Scientist: How does a nanobody cover a greasy patch that has acidic side chains along its edge? That is the problem posed by this largely helical site on a phage tail assembly chaperone protein (E, or 41 or 14) from Aquificae.

The target is: MEYQLIEPFEYEGQKVEKCTIKKTQVKVIDRIKAKTEAKSVFGTEEGDGFLLCLINRLCDFGVKIPSLELAEKLSAEDLDNIAMKVMGIDEDFLQYLAKNSDNSQK

The starting nanobody is: DVQLQESGGGLVQAGGSLRLSCAASGSILSFLILGWWRQAPGKEREFVARIILFSKIELADSVKGRFTISIDSAENTLALQMNRLKPEDTAVYYCFAWNSGAYWGQGTQVTVSS

Computed backbone of the complex, before any changes:
């Protein structure tokens, strides 16, 4: 699955205009590895540092980019959009969650 | 097990304000979706506000310009600031969190009198 960047960027003389989402079923090991890298690189296992490391692990930008440099180049909007696609978060999913909670009181 | 606890509900005059808080038993930043839904008597639960992936804020059209959603990471809470309240805002307000499972609070009553 391809995603076109809203804000393309350059890295080492190459223009990065898109990424390919290699894996759409995120497994627990993917989250663990992304959290471990985020703690090492950004000092926290949570938030945007985690999302950045997760998408860098699961997406192909056409060139290998260290997570710190990707964080400096990738727009916040593109980070959010890619992460939503990787995790399957769209309007239908959000409506499903609102209506199908096990803890819902009626 | 994640536990969510709402607070800040109550009775308020139309035009007034309330601030709801939702405390989480674990880190609030461990959730990828945080939000508020509400349910009035005899009506379906409806979306009010949410934060997706720590930064993407969405508000229902009926509350835009009046309600603000935020995360207070220092207090480990999700907040909903409700201004210029109307009688039609009367409902039970539920805190919602999701990471791989869905979690709901028990709800807090907000009543807006005319």
């Amino acid at each position: 699955m391809e995603y076109q960047l809203i804000e393309p960027f350059e890295y080492e003389g190459q223009k990065v205009e898109k990424c390919t989402i290699k894996k759409t079923q995120v497994k627990v090991i993917d989250r663990i590895k992304a959290k471990t890298e985020a703690k090492s690189v950004f000092g926290t296992e949570e938030g945007d540092g985690f999302l950045l490391c997760l998408i860098n692990r699961l997406c192909d930008f056409g060139v290998k980019i260290p997570s710190l440099e990707l964080a400096e180049k990738l727009s916040a909007e593109d980070l959010d959009n890619i992460a939503m696609k990787v995790m399957g978060i769209d309007e239908d999913f959000l409506q499903y969650l609102a209506k199908n909670s096990d803890n819902s009181q009626k | 097990d994640v536990q969510l606890q709402e607070s800040g509900g109550g009775l308020v005059q139309a035009g007034g304000s309330l601030r709801l808080s939702c405390a989480a038993s674990g880190s609030i930043l461990s959730f990828l979706i945080l939000g508020w839904w509400r349910q009035a008597p005899g009506k379906e639960r409806e979306f009010v506000a949410r934060i997706i992936l720590f930064s993407k804020i969405e508000l229902a059209d009926s509350v835009k310009g009046r309600f603000t959603i935020s995360i207070d990471s220092a207090e480990n809470t999700l907040a909903l600031q409700m201004n210029r309240l109307k009688p039609e805002d009367t409902a039970v307000y539920y805190c919602f969190a999701w990471n791989s499972g869905a979690y709901w609070g028990q709800g807090t009553q907000v009543t807006v009198s005319s």

Colleague: Every structure and binding effect here is computed, and none is measured. Numbering runs sequentially along each chain, with no antibody scheme. Each trial mutates the baseline, our best binder so far.

Scientist: The binder's F54 rests on target G47 and L51, and its N99 makes a backbone hydrogen bond with target R31. Is F54→I + N99→K harmful or helpful to the complex?

Colleague: Harmful, by prediction. No reliable pose emerges, so neither mutation can be singled out.

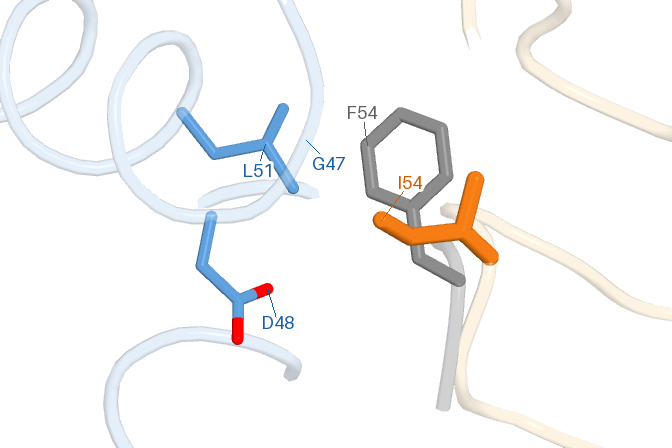
F54→I near target G47, D48 and L51, with the old side chain gray, the new one orange and target residues blue. Throughout, dashed lines are the polar contacts of just the one model drawn; the text counts only contacts that most of the models share.

Scientist: S55 hydrogen-bonds to target D80, while A102 grazes target L97, S101 and N103. Tell me whether S55→R + A102→S affects binding.

Colleague: It seems to: predicted binding improves, and both mutations enter the baseline. R55, in CDR2, forms salt bridges with target D48 and D80, while S102 only brushes L97. Pairing with two acids is the likely benefit, though the mutations aren't tested separately.

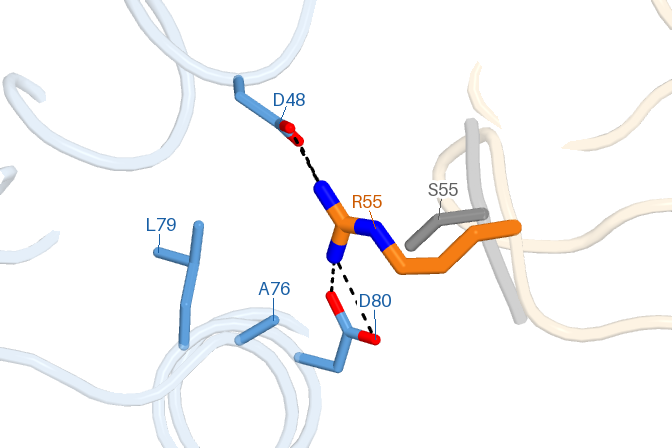
S55→R with target D48, A76, L79 and D80.

Scientist: In CDR1, L32 lies against target M87. Does L32→S represent an improvement?

Colleague: No, a predicted regression. Serine hardly reaches target M87 and I89, and the binder's N99 loses its bond to R31. A small polar residue probably leaves this greasy surface poorly covered.

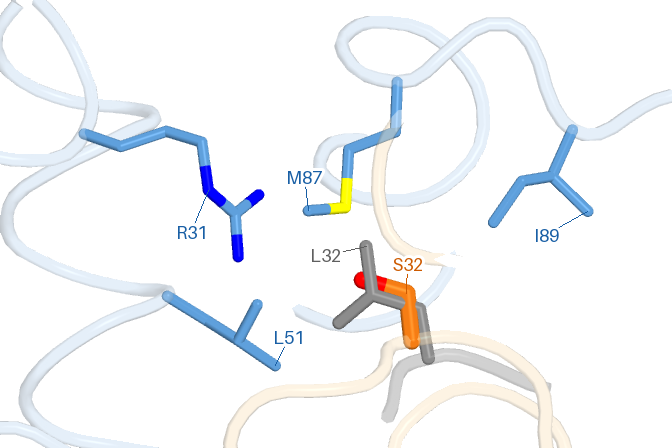
L32→S with target R31, L51, M87 and I89.

Scientist: Back to F54, on target G47 and L51. Is binding impaired by F54→W?

Colleague: Not at all; it's predicted to be enhanced, and W54 is kept. It touches the same two residues, so its broader ring may simply cover them better. Glycine, lacking a side chain, lets a flat ring come close.

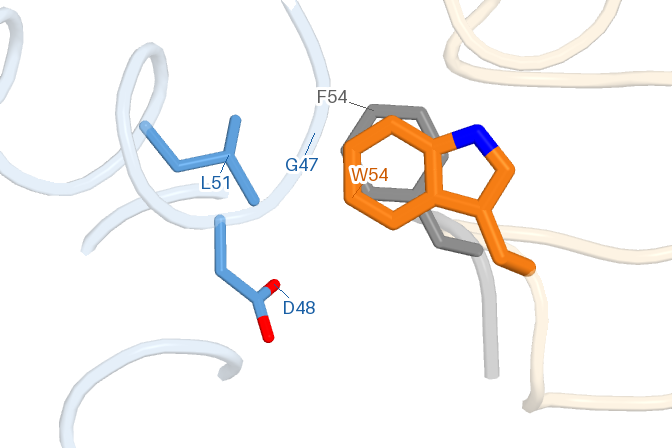
F54→W with target G47, D48 and L51.

Scientist: I52 contacts target L94, and S100 hydrogen-bonds to target R31. Is I52→V + S100→D harmful or helpful?

Colleague: Neither; it's roughly neutral in the model, so the baseline stands. V52 only skims target M84, I89 and L94, and D100 has no stable partner. The binder's L32 picks up I89, perhaps offsetting those losses.

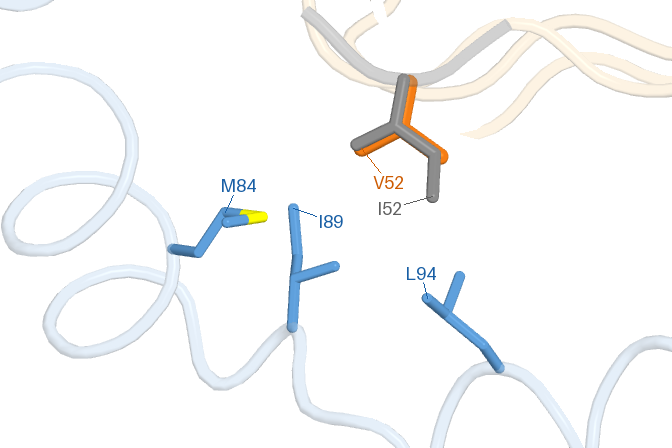
I52→V with target M84, I89 and L94.

Scientist: L53, in CDR2, sits against target L51, D80 and M84. Tell me whether L53→F affects binding.

Colleague: It doesn't appear to in the prediction, and leucine stays. Phenylalanine keeps those partners and adds target A83, M87 and I89. There seems to be room for a ring, but touching more residues brings no clear gain.

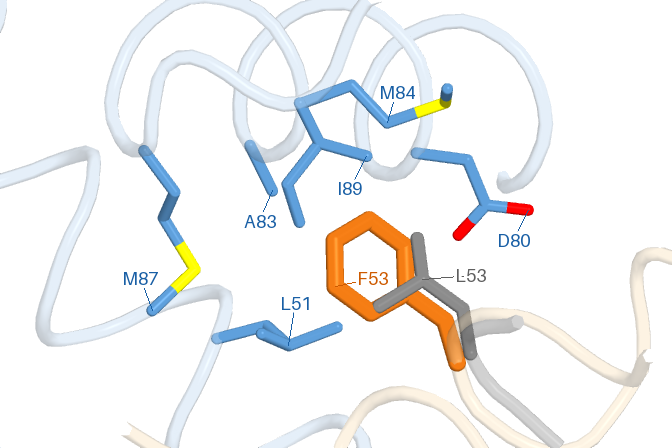
L53→F with target L51, D80, A83, M84, M87 and I89.

Scientist: L29 grazes target E46 and G47, and S30 grazes E46. Is L29→K + S30→Y an improvement?

Colleague: No, computed binding regresses. K29 forms no salt bridge with E46, and Y30 only brushes target R31, K35 and E46. These faint contacts don't explain the decline.

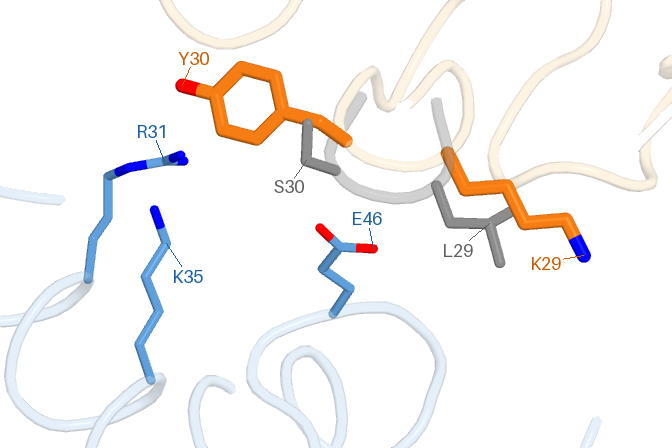
L29→K + S30→Y with target R31, K35 and E46.

Scientist: I52 leans on target L94, and F96, in CDR3, on target L97. Is binding impaired by I52→V + F96→R?

Colleague: Not at all; modelled binding is enhanced, and both carry forward. R96 still lies against L97 and adds hydrogen bonds to the target backbone at L97 and N100. V52 makes only light contact, while the binder's L32 gains target I89 and its I33 gains L97. Arginine is the likelier contributor, since valine appeared in a neutral pair earlier, but that is an inference.

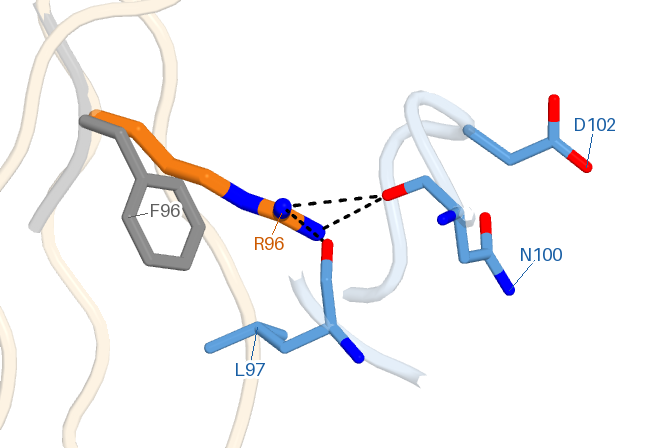
F96→R with target L97, N100 and D102.

Scientist: L53 still touches target L51, D80 and M84. Is L53→I harmful or helpful?

Colleague: Very harmful, the prediction says. Isoleucine keeps those partners, but the binder loses K56's salt bridge to target D80 and two hydrogen bonds to the target backbone, from W37 to A98 and from R96 to N100. Branching close to the main chain may shift how the binder sits.

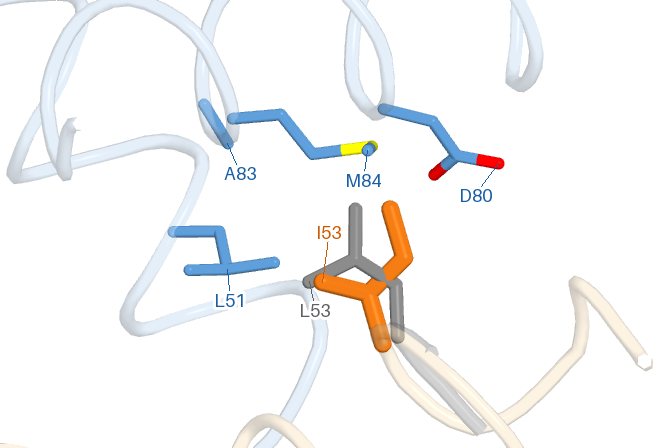
L53→I with target L51, D80, A83 and M84.

Scientist: G101, in CDR3, just reaches target Q105 and K106. Tell me whether G101→A affects binding.

Colleague: It isn't predicted to, so glycine remains. Alanine finds no lasting contact, suggesting that this position contributes little directly.

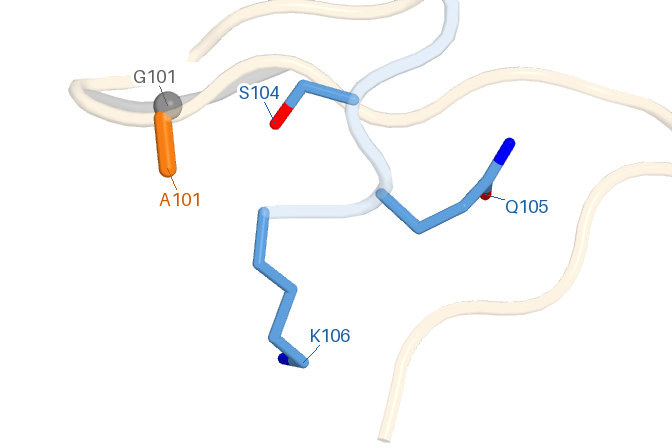
G101→A with target S104, Q105 and K106.

Scientist: E58, in CDR2, has no consistent target contact. Does E58→T represent an improvement?

Colleague: Yes, a predicted improvement, and it joins the baseline. Threonine has no steady partner either. The binder's V52 settles onto target L94, while its R50 loses a hydrogen bond to that residue's backbone. E58 lay near target E91 in the starting design, so removing its charge may ease repulsion, though the contacts don't establish that.

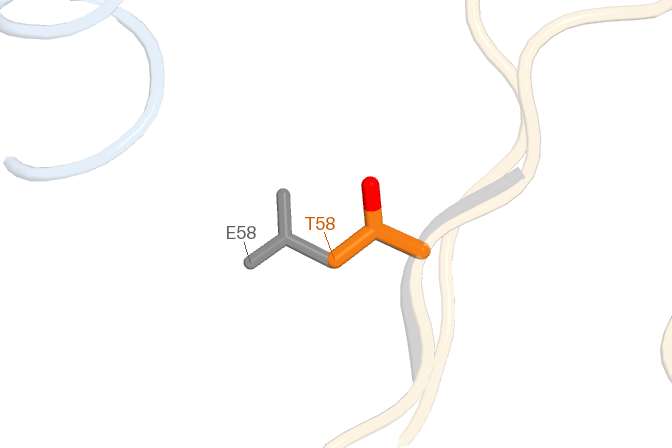
E58→T, with no target residue close enough to draw.

Scientist: R50 rests on target L94, and L53 on target L51, D80 and M84. Is binding impaired by R50→Y + L53→N?

Colleague: Yes, severely impaired in the model. Y50 retains L94, but N53 holds only L51, and the binder's K56 loses its salt bridge to D80. A polar amide probably suits this spot poorly, although tyrosine may share the blame.

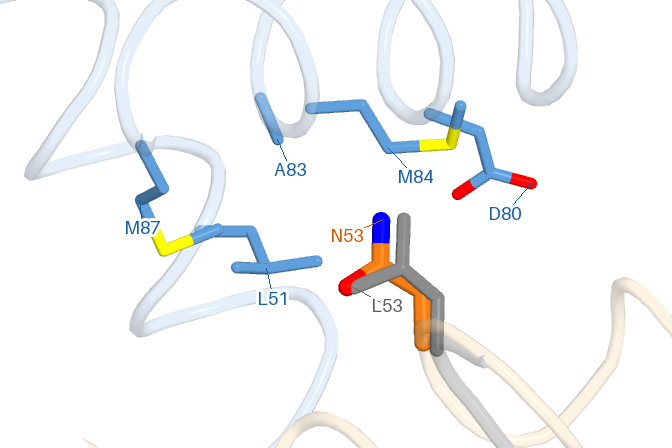
L53→N with target L51, D80, A83, M84 and M87.

Scientist: In CDR1, S27 hydrogen-bonds to target E46, and I33 nestles against target I89, F93 and L97. Is S27→I + I33→T harmful or helpful?

Colleague: Harmful, by a large predicted margin. I27 has no stable contact, T33 only skims the hydrophobic patch, and the binder's W37 loses its hold on target A98. Each mutation plausibly gives up chemistry that matched its surroundings.

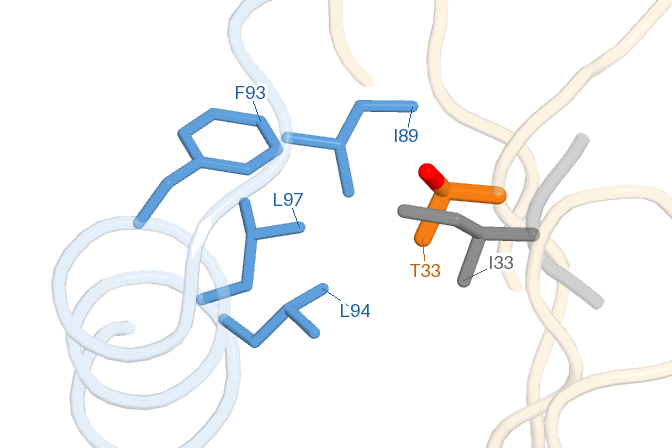
I33→T with target I89, F93, L94 and L97.

Scientist: L53 meets target L51, D80 and M84, while G101 now lacks a steady partner. Tell me whether L53→E + G101→Y affects binding.

Colleague: It seems to: predicted binding weakens sharply. There is no trustworthy pose to inspect. Glutamate among greasy residues and beside D80 could be costly, but its effect can't be separated from tyrosine's.

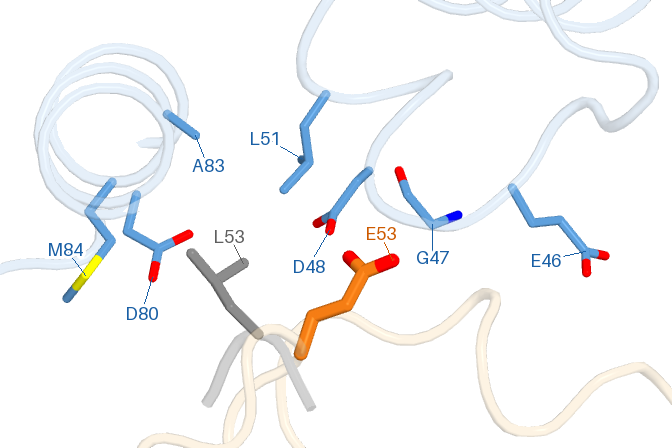
L53→E laid onto the earlier design's pose, near target D48, L51, D80 and M84.

Scientist: V52 touches target L94, and W54 covers target G47 and L51. Is V52→I + W54→H an improvement?

Colleague: No, a large computed regression. I52 reaches target I89 and L94, but H54 loses L51 and scarcely meets G47. Earlier baselines accommodated I52, so I suspect the smaller, more polar ring.

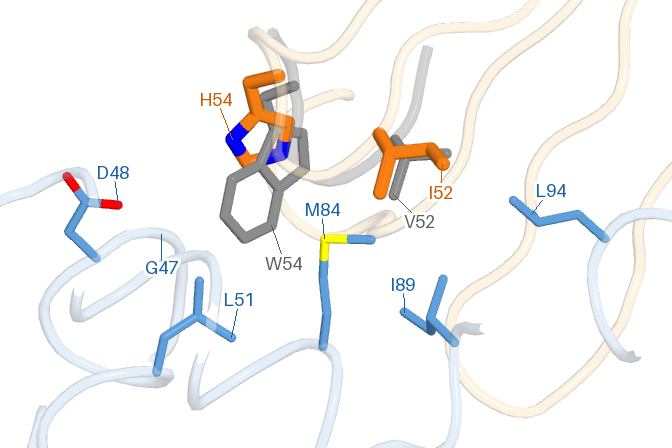
V52→I + W54→H with target G47, L51, I89 and L94.

Scientist: S100 brushes target K106, and G101 has no firm contact. Is binding impaired by S100→R + G101→R?

Colleague: Yes, it's expected to be impaired. R100 presses against target R31, while R101 only grazes target S104 and Q105. Repulsion between positive charges is a plausible cause.

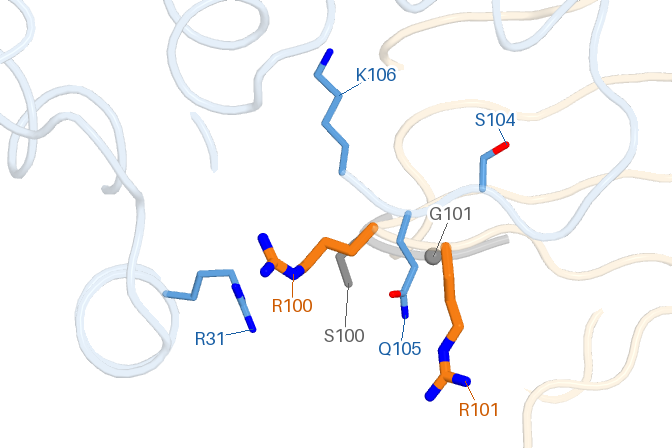
S100→R + G101→R with target R31, S104, Q105 and K106.

Scientist: R96 lies on target L97 and hydrogen-bonds to the backbone of L97 and N100. Is R96→W harmful or helpful?

Colleague: Strongly harmful, by prediction. Tryptophan keeps the L97 contact but loses both bonds. The binder's L32 and I33 also lose target I89, and I33 loses F93. Phenylalanine lacked those bonds too, so arginine's long reach and hydrogen-bond donors probably matter more here than aromatic bulk.

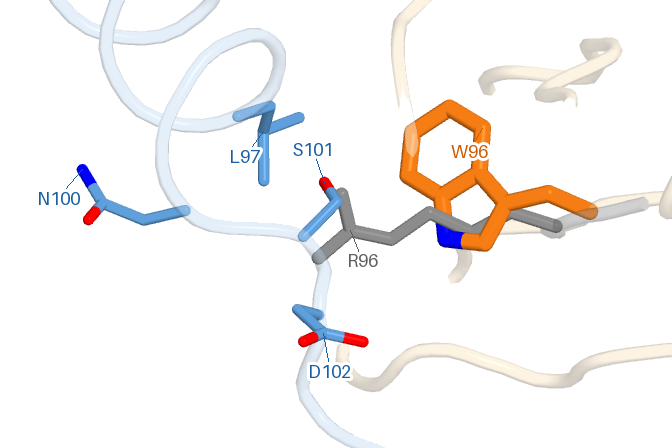
R96→W with target L97, N100, S101 and D102.

Scientist: Which design comes out best overall?

Colleague: The one carrying I52→V + F54→W + S55→R + E58→T + F96→R + A102→S. It is predicted to bind far better than the start, with a confidently modelled interface.

Its sequence is: DVQLQESGGGLVQAGGSLRLSCAASGSILSFLILGWWRQAPGKEREFVARIVLWRKITLADSVKGRFTISIDSAENTLALQMNRLKPEDTAVYYCRAWNSGSYWGQGTQVTVSS

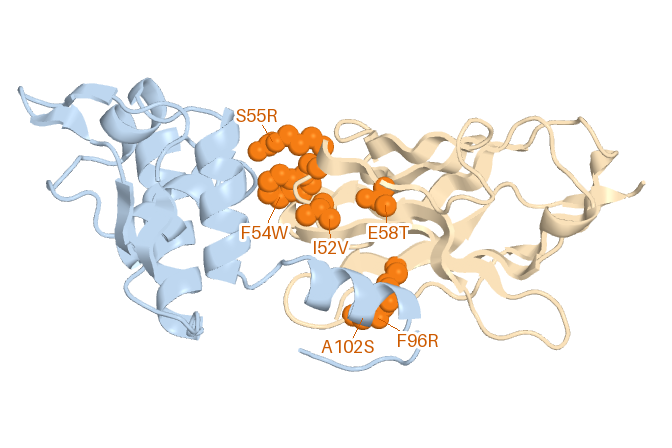
The final complex, with the target pale blue, the binder pale orange and side chains that differ from the start as orange spheres.

Scientist: So what does this target want from a binder?

Colleague: The predictions favor hydrophobic cover held in place by polar contacts. The binder's L32 and I33 cover target M87, I89, F93 and L97. Position 53 suits leucine or phenylalanine against target L51 and M84, and position 54 does best with tryptophan over target G47 and L51.

Around that core, they favor arginine at 55 to pair with target D48 and D80, supported by the binder's K56, and arginine at 96 to reach the target backbone. Uncharged threonine is preferred to glutamate at 58.

They argue against serine at 32, isoleucine at 53 and tryptophan at 96. Less certainly, because those mutations come in pairs, they discourage polar replacements at 33 and 53, smaller side chains at 54, and positive charge beside target R31.